User: The target is a DUF2884 family protein from Thermomonas, possibly just one domain of it.

Its sequence: MIRLPHILLLTALPLAACSQPTPPPSAAAPTNAPRGLIAEQVDKALTQARKELRERNLSLNSELHIGDHTTARHAEARSLPKAEITPQGDLLIEGTPVPITPAQRQQLLDYRTQMIALAEAGMEIGLQGAEIAGDALKGALGAALGGEQAQQAFERRMEAKGQALETQARALCARLPALQARQQALAAALPAFRPYARITQADIDDCLSKQNGKSGAAVLSD

The starting minibinder: RSFSFHLSFSGKKITYPDFAKEFARQLLEFEEEVDEEDFPEALAEFFAGFADNFLELFRRRRKQ

Predicted complex (target, then binder):
């Protein structure tokens, strides 16, 4: 296994807040992690991550993961010179601004905005995953205690969550053609950007053709 | 040292209660194995893995 960060981080989860004598339900392992507790911790961390995403430079060396087939081509981005798009629309190569026109600046800002929106949509899938995880723990316990009707209700809830998650995963794939088009326009307009325009039609086709693309969030990983 | 939640789908049916039990088991391992300095990235990876595997389970059950 290669280390593949799929999601922009989360900074605030204390699942290991130590043991305990009598288990404070939320401090250690969440034996009493109802769906809201896990999702609340993830949501708080994602709120901070969204703020950082909008305030920090966007790295162009990060791998974009949607679905399960982006790895080999995008791994080469880590060997390229460090490149970033600032919130003001400057392209930095190894920290140094590239000379750009106002039109190129607008294209960089538009691309940055779409990348951030994609990452935020991927974070929402991760949050939904955390909510489903909480529901699964609580529901399995309830089903074990409540007999056949409780088990059938749990099964129906999990099926509904699966349907919703599948819809969100497909929506991420549907954003890729527009993002690729902006990459290609930038590559044509700004030669310094060209090595970083790495979304291919094969990536898009793989994501869309699986219909259920993996729900790993769109992740800008280093 | 993978911090990602993972299930192996080797052809057998996995019920949602079985999935939840395995998630609980792996969550405890995750808590034991992850240092605080790695925690934000590891958490993101773990729940990305959970979402991927839950979706795969949902698709397999829908087909059968």
């Amino acid at each position: 296994m290669i280390r593949l960060p799929h999601i922009l981080l989360l900074t605030a989860l204390p699942l290991a807040a130590c043991s305990q004598p009598t288990p404070p339900p939320s401090a250690a392992a969440p034996t009493n992690a109802p769906r809201g507790l896990i999702a609340e911790q993830v949501d708080k961390a994602l709120t901070q991550a969204r703020k950082e995403l909008r305030e920090r430079n966007l790295s162009l060396n990060s791998e974009l993961h949607i679905g399960d087939h982006t790895t080999a081509r995008h791994a080469e981005a880590r060997s390229l010179p460090k490149a970033e798009i600032t919130p003001q629309g400057d392209l930095l190569i190894e920290g140094t601004p590239v000379p750009i026109t106002p039109a190129q600046r607008q294209q960089l800002l538009d691309y940055r905005t779409q990348m951030i929106a994609l990452a935020e949509a991927g974070m929402e899938i991760g949050l939904q995953g955390a909510e489903i995880a909480g529901d699964a723990l609580k529901g399995a316990l309830g089903a074990a205690l409540g007999g056949e009707q409780a088990q059938q209700a749990f099964e129906r809830r999990m099926e509904a969550k699966g349907q919703a998650l599948e819809t969100q995963a497909r929506a991420l794939c549907a954003r890729l053609p527009a993002l690729q088009a902006r990459q290609q326009a930038l590559a044509a307009a700004l030669p310094a950007f060209r090595p970083y325009a790495r979304i291919t039609q094969a990536d898009i086709d793989d994501c869309l053709s699986k219909q259920n693309g993996k729900s790993g969030a769109a992740v800008l990983s280093d | 040292r993978s911090f990602s939640f993972h299930l192996s789908f080797s052809g057998k049916k996995i019920t949602y209660p079985d999935f939840a039990k395995e998630f609980a088991r792996q969550l405890l391992e995750f808590e034991e194995e992850v240092d605080e300095e790695d925690f934000p990235e590891a958490l993101a990876e773990f729940f990305a893995g959970f979402a991927d595997n839950f979706l795969e389970l949902f698709r397999r059950r829908r087909k059968q």

What is the site like?

Model: It is mostly helical. A nonpolar target surface around Gly129, Ile132 and Ala133 meets binder Phe23 in helix 1 and Phe47, Phe50 and Phe54 in helix 2. Nearby, target Glu155, Glu159 and Glu166 form an acidic edge that pairs with binder arginines. All structures and binding effects here are predicted by computer, not measured in a laboratory.

User: What does the binder substitution P40V do?

Model: P40V is predicted to be severely damaging. Binder Pro40, in helix 2, has no consistent target contact, and the variant cannot be placed reliably on the target, so contacts don't explain the loss. Proline's rigid ring may help shape the start of the helix. The starting design stays.

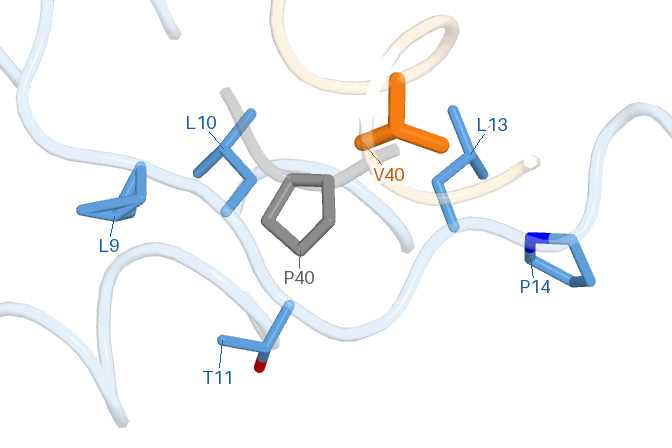
P40V is laid onto the earlier pose near target Leu9, Leu10 and Leu13, with the old side chain gray, the new one orange and target residues blue. These views use one predicted model apiece and draw its polar contacts as dashes; a bond that most other predictions lack is treated as absent in the text.

User: What about L28E with F58Y?

Model: The L28E and F58Y variant outperforms the start in silico and becomes the best design so far. Binder position 28, in helix 1, makes no lasting contact either way. In helix 2, Tyr58 keeps phenylalanine's packing against target Glu159, Gly162 and Gln163 and adds Glu166, and its hydroxyl may suit this polar edge. The pose shifts, bringing binder Asp52 against target Gly67. Neither substitution can be credited separately.

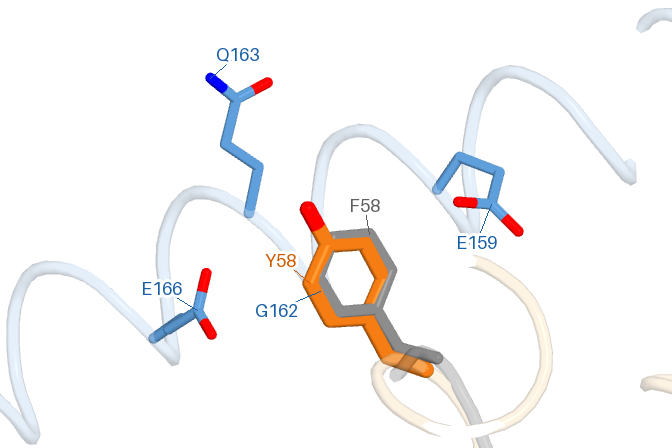
F58Y is shown with target Glu159, Gly162, Gln163 and Glu166.

User: And E31F with A51I?

Model: E31F with A51I leaves computed binding about level, and neither is kept. In helix 1, Phe31 loses glutamate's contacts with target Ile7 and Leu10. In helix 2, Ile51 rests on target Gly129, which alanine only grazes. Binder Pro17 and Ala20 gain packing while Leu43 and Phe47 leave target Val42, so gains and losses may cancel.

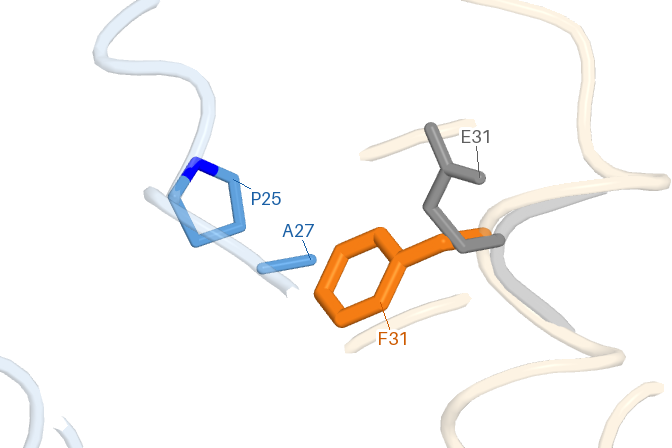
E31F is shown near target Pro25 and Ala27, with the old binder laid onto the new pose.

User: How does P17K fare?

Model: P17K is predicted to be tolerated, without benefit, so proline stays. Binder Pro17, in helix 1, lies against target Phe154, whereas the flexible lysine only brushes that ring, Ala144, Gln151 and Glu155. It forms no salt bridge despite the nearby acid.

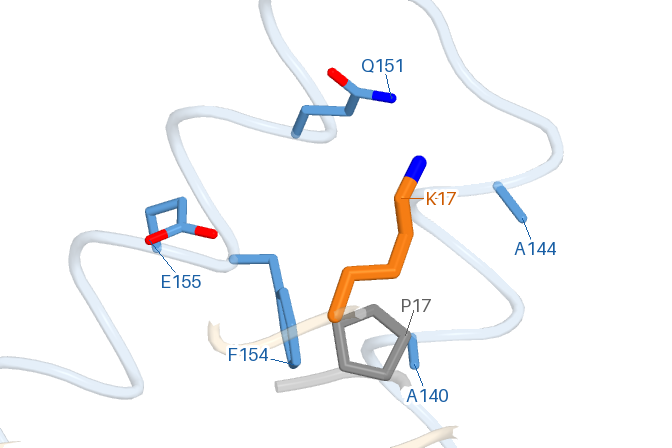
P17K is shown with target Ala144, Gln151, Phe154 and Glu155.

User: What comes of E28D with R61K?

Model: E28D with R61K ranks about the same as the best design so far, and is not carried forward. Binder position 28 still has no regular partner on the target. In helix 2, Arg61 forms salt bridges with target Glu155 and Glu159, while lysine, with the same charge but a shorter reach, hardly meets them. Those bridges may therefore contribute little, perhaps because water competes for the charges.

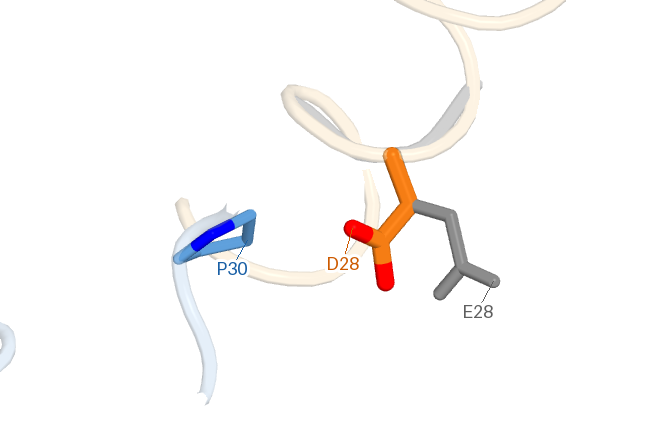
E28D is shown near target Pro30, with the old binder laid onto the new pose.

User: What happens with F50I?

Model: Computed binding goes up with F50I, making this the best design so far. The smaller helix 2 side chain still meets target Gly129 and Ala133 but gives up Ile132. As the pose adjusts, binder Phe19 reaches target Ala133 and Ala136, and binder Ala24 reaches target Leu137, although binder Phe47 loses some packing. Less bulk over this glycine- and alanine-rich surface plausibly lets helix 1 settle closer.

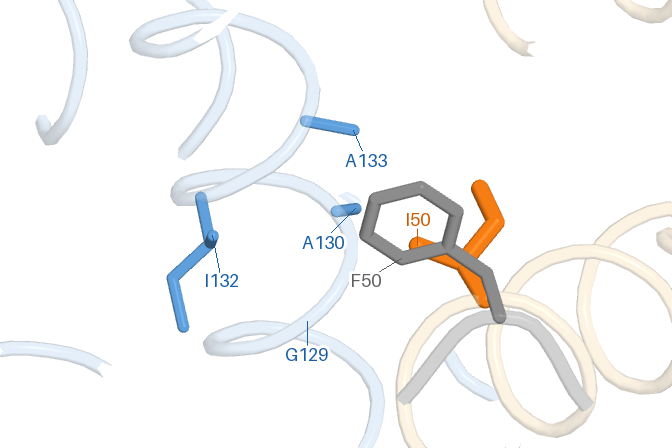
F50I is shown with target Gly129, Ala130, Ile132 and Ala133.

User: What is the effect of L55P?

Model: L55P ranks far worse, and leucine stays. Binder Leu55 sits within helix 2, against target Leu165, Glu166 and Ser215. With proline there, no dependable bound arrangement emerges. Proline lacks the backbone hydrogen that a helix uses for hydrogen bonding, so it probably distorts the helix that supplies most of the interface, besides removing leucine's packing.

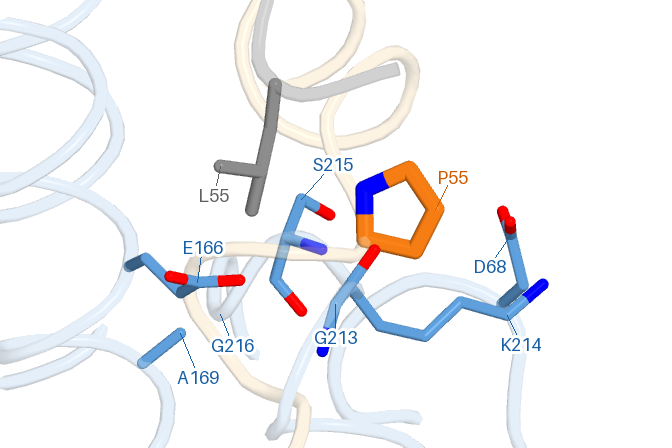
L55P is laid onto the earlier pose near target Glu166, Ala169 and Ser215.

User: How about S4R together with P17K?

Model: S4R with P17K is predicted to be advantageous, and both join the best design so far. Binder Ser4, in a loop, has no stable target contact, but arginine forms a salt bridge with target Asp68. Lys17 trades proline's packing on target Phe154 for a light touch there and on Ala140. In the shifted pose, binder Arg59 hydrogen-bonds to target Ser215, and binder Glu41 is no longer close to the like charge of target Glu52, though binder Ile50 and Leu55 lose some packing. P17K alone is neutral in an earlier design, which suggests that Arg4 is the useful part, but no variant tests S4R by itself.

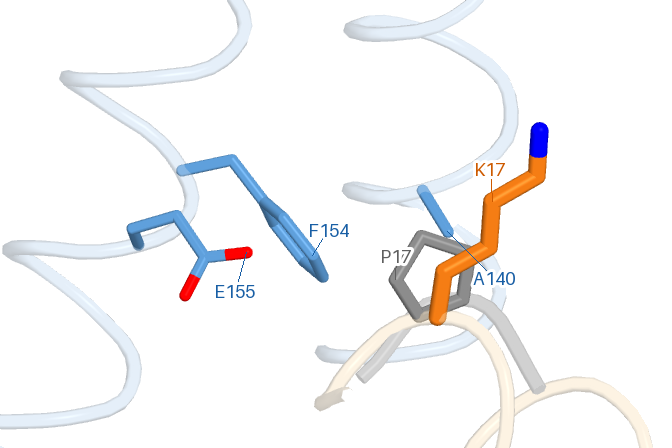
P17K is shown with target Ala140, Phe154 and Glu155.

User: And H6K with T15S?

Model: H6K with T15S makes no clear difference in silico, so neither is retained. Both positions lie in binder loops, and neither the old nor the new side chains hold on to the target. The pose moves enough for binder Phe39 and Pro40 to meet target Ala45, without a predicted gain.

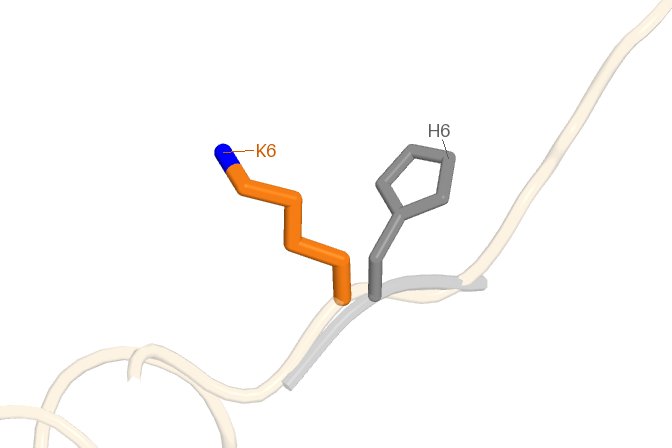
H6K is shown with no target residue close enough to be drawn.

User: What if T15S comes with D38E instead?

Model: Computed binding is essentially unchanged by T15S with D38E, and the best design so far stands. Binder position 15 again stays out of the interface. At position 38, in helix 2, glutamate lengthens the side chain and keeps the charge, but neither acid engages the target consistently. Binder Pro40 again picks up target Ala45 to no evident effect.

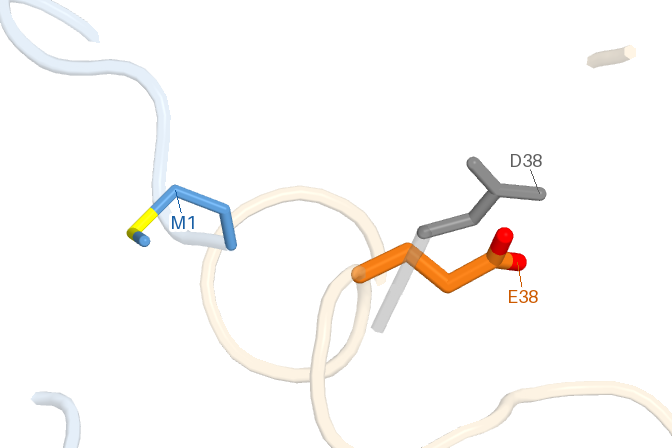
D38E is shown near target Met1.

User: What does Y58D do?

Model: Y58D is predicted to be tolerated, though with no gain, so tyrosine remains. The ring of binder Tyr58 spans target Glu159, Gly162, Gln163 and Glu166, whereas the short aspartate meets only Gly162. Target Glu159 also loses its hydrogen bond from binder Tyr16 and its salt bridge with binder Arg61. An acid beside this acidic edge might be expected to hurt, but new packing may compensate: binder Ala20 reaches target Leu137, and binder Phe39 and Pro40 reach target Ala45.

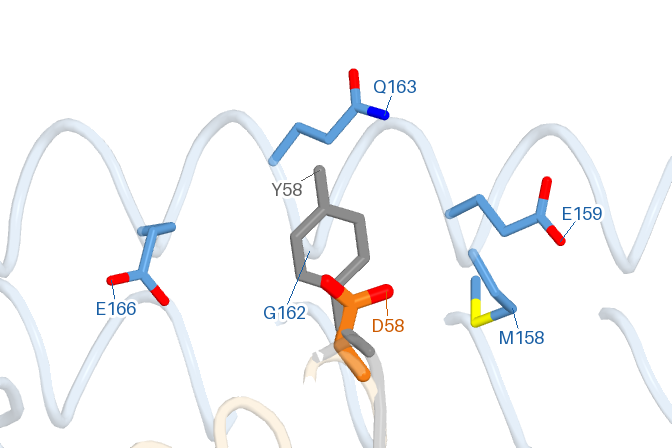
Y58D is shown with target Glu159, Gly162, Gln163 and Glu166.

User: How does D52F compare?

Model: D52F underperforms in silico and is dropped. Binder Asp52, in helix 2, lies against target Gly67 and hydrogen-bonds to the backbone of target Ala217, despite sitting near the negative charge of target Asp68. Phenylalanine removes that repulsion and touches target Gly67, Ile125 and Ala217, but cannot make the hydrogen bond. Although some contacts form elsewhere, binder Phe47 comes away from target Gly126 and Leu127, and binder Ala24 from target Leu137. The lost bond and displaced packing seem to outweigh what the ring adds.

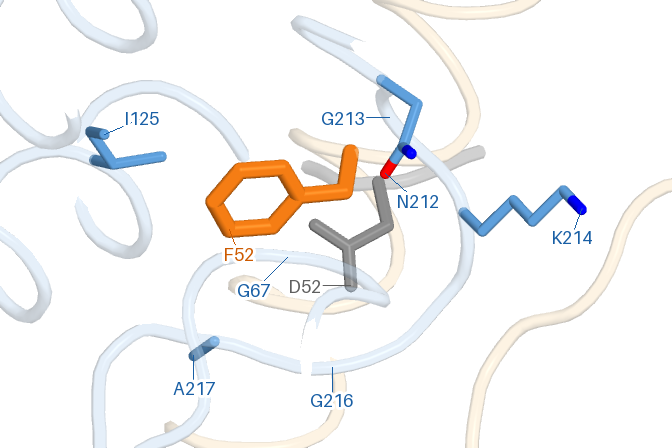
D52F is shown with target Gly67, Ile125 and Ala217.

User: What about R4N with L55W?

Model: Computed binding goes down sharply for R4N with L55W, so Arg4 and Leu55 stay. The short, neutral Asn4 loses the salt bridge to target Asp68. Trp55 keeps leucine's contacts with target Leu165 and Glu166 and adds Gln211, but the pose changes: binder Asp52 lets go of target Gly67 and Ala217, and binder Ile50 leaves target Ala130. The missing charge, the added bulk or both could be responsible.

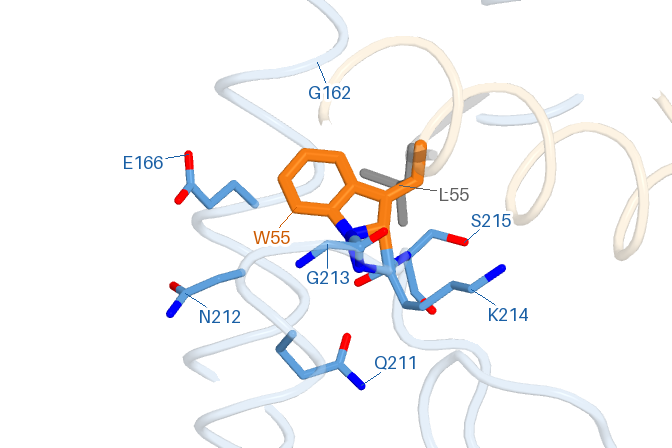
L55W is shown with target Gly162, Glu166, Gln211 and Ser215.

User: And K17I with E56Q?

Model: The K17I and E56Q variant ranks roughly level with the best design so far and is not adopted. Binder Ile17 sits against target Ala140 and Phe154, nonpolar residues that lysine only skims. In helix 2, Glu56 has no persistent contact, and the neutral Gln56 just reaches target Asp68. Both changes look chemically reasonable, yet together they bring no predicted advantage.

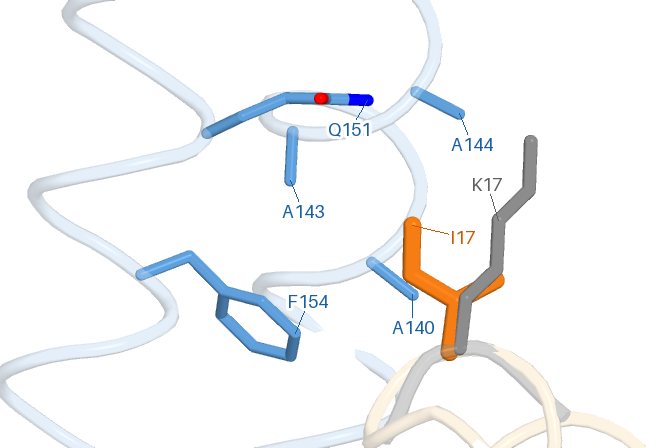
K17I is shown with target Ala140, Ala144 and Phe154.

User: What happens with A51Y?

Model: A51Y underperforms by a wide margin in silico, and alanine is kept. Binder Ala51, in helix 2, rests on target Ile125. Tyrosine retains that contact, packs against target Leu165 and hydrogen-bonds to its backbone and to target Gln168. However, the binder shifts, gaining some packing but breaking the salt bridge from its Arg4 to target Asp68, while its Phe19 leaves target Ala133 and its Ala24 leaves target Leu137. Isoleucine is tolerated here in an earlier paired variant, so there may be some room, but probably too little for a large ring.

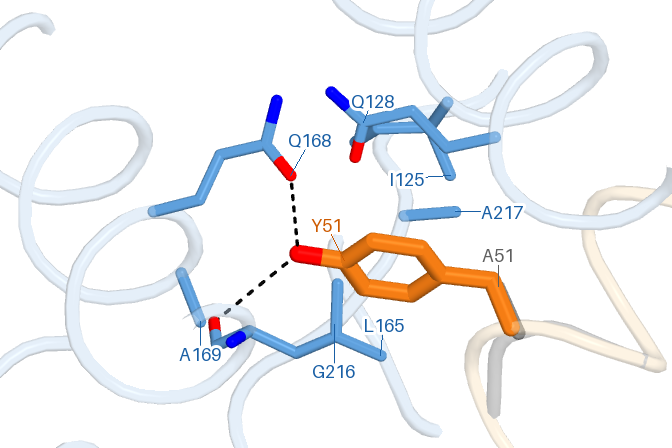
A51Y is shown with target Ile125, Leu165 and Gln168.

User: Which design ranks best overall?

Model: It is the one carrying S4R, P17K, L28E, F50I and F58Y. It ranks far better than the start, and its interface is predicted with confidence.

Its sequence: RSFRFHLSFSGKKITYKDFAKEFARQLEEFEEEVDEEDFPEALAEFFAGIADNFLELYRRRRKQ

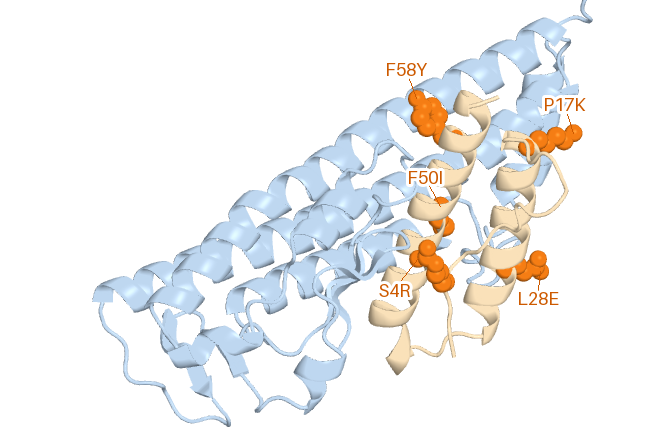
The whole final complex is shown with the target pale blue, the binder pale orange and the side chains that differ from the start as orange spheres.

User: What does this target want from a binder?

Model: The predictions favor two binder helices lying close against a target surface rich in glycine and alanine. In helix 1, Phe19, Ala20, Phe23 and Ala24 cover target Ala133, Ala136 and Leu137, and Tyr16 meets target Phe154, Met158 and Glu159. In helix 2, the nonpolar contact comes from Phe47, Ile50, Ala51, Phe54 and Leu55. Many of these are never varied, so their roles rest on modelled contacts alone. Where size is tested, isoleucine is preferred to phenylalanine at 50, and alanine is strongly preferred to tyrosine at 51.

Around that core, the predictions favor polar side chains with specific partners: binder Arg4 for target Asp68, binder Asp52 for the backbone of target Ala217, and binder Arg59 for target Glu166 and Ser215. Binder Tyr58 and Arg61 line the acidic edge but tolerate the replacements tried, as does position 17. The changes to avoid are proline at 55, valine in place of Pro40, aromatic rings at 51 or 52, and losing Arg4 while putting tryptophan at 55. Extra contacts at one position are predicted to be no bargain when they come with the loss of important ones elsewhere.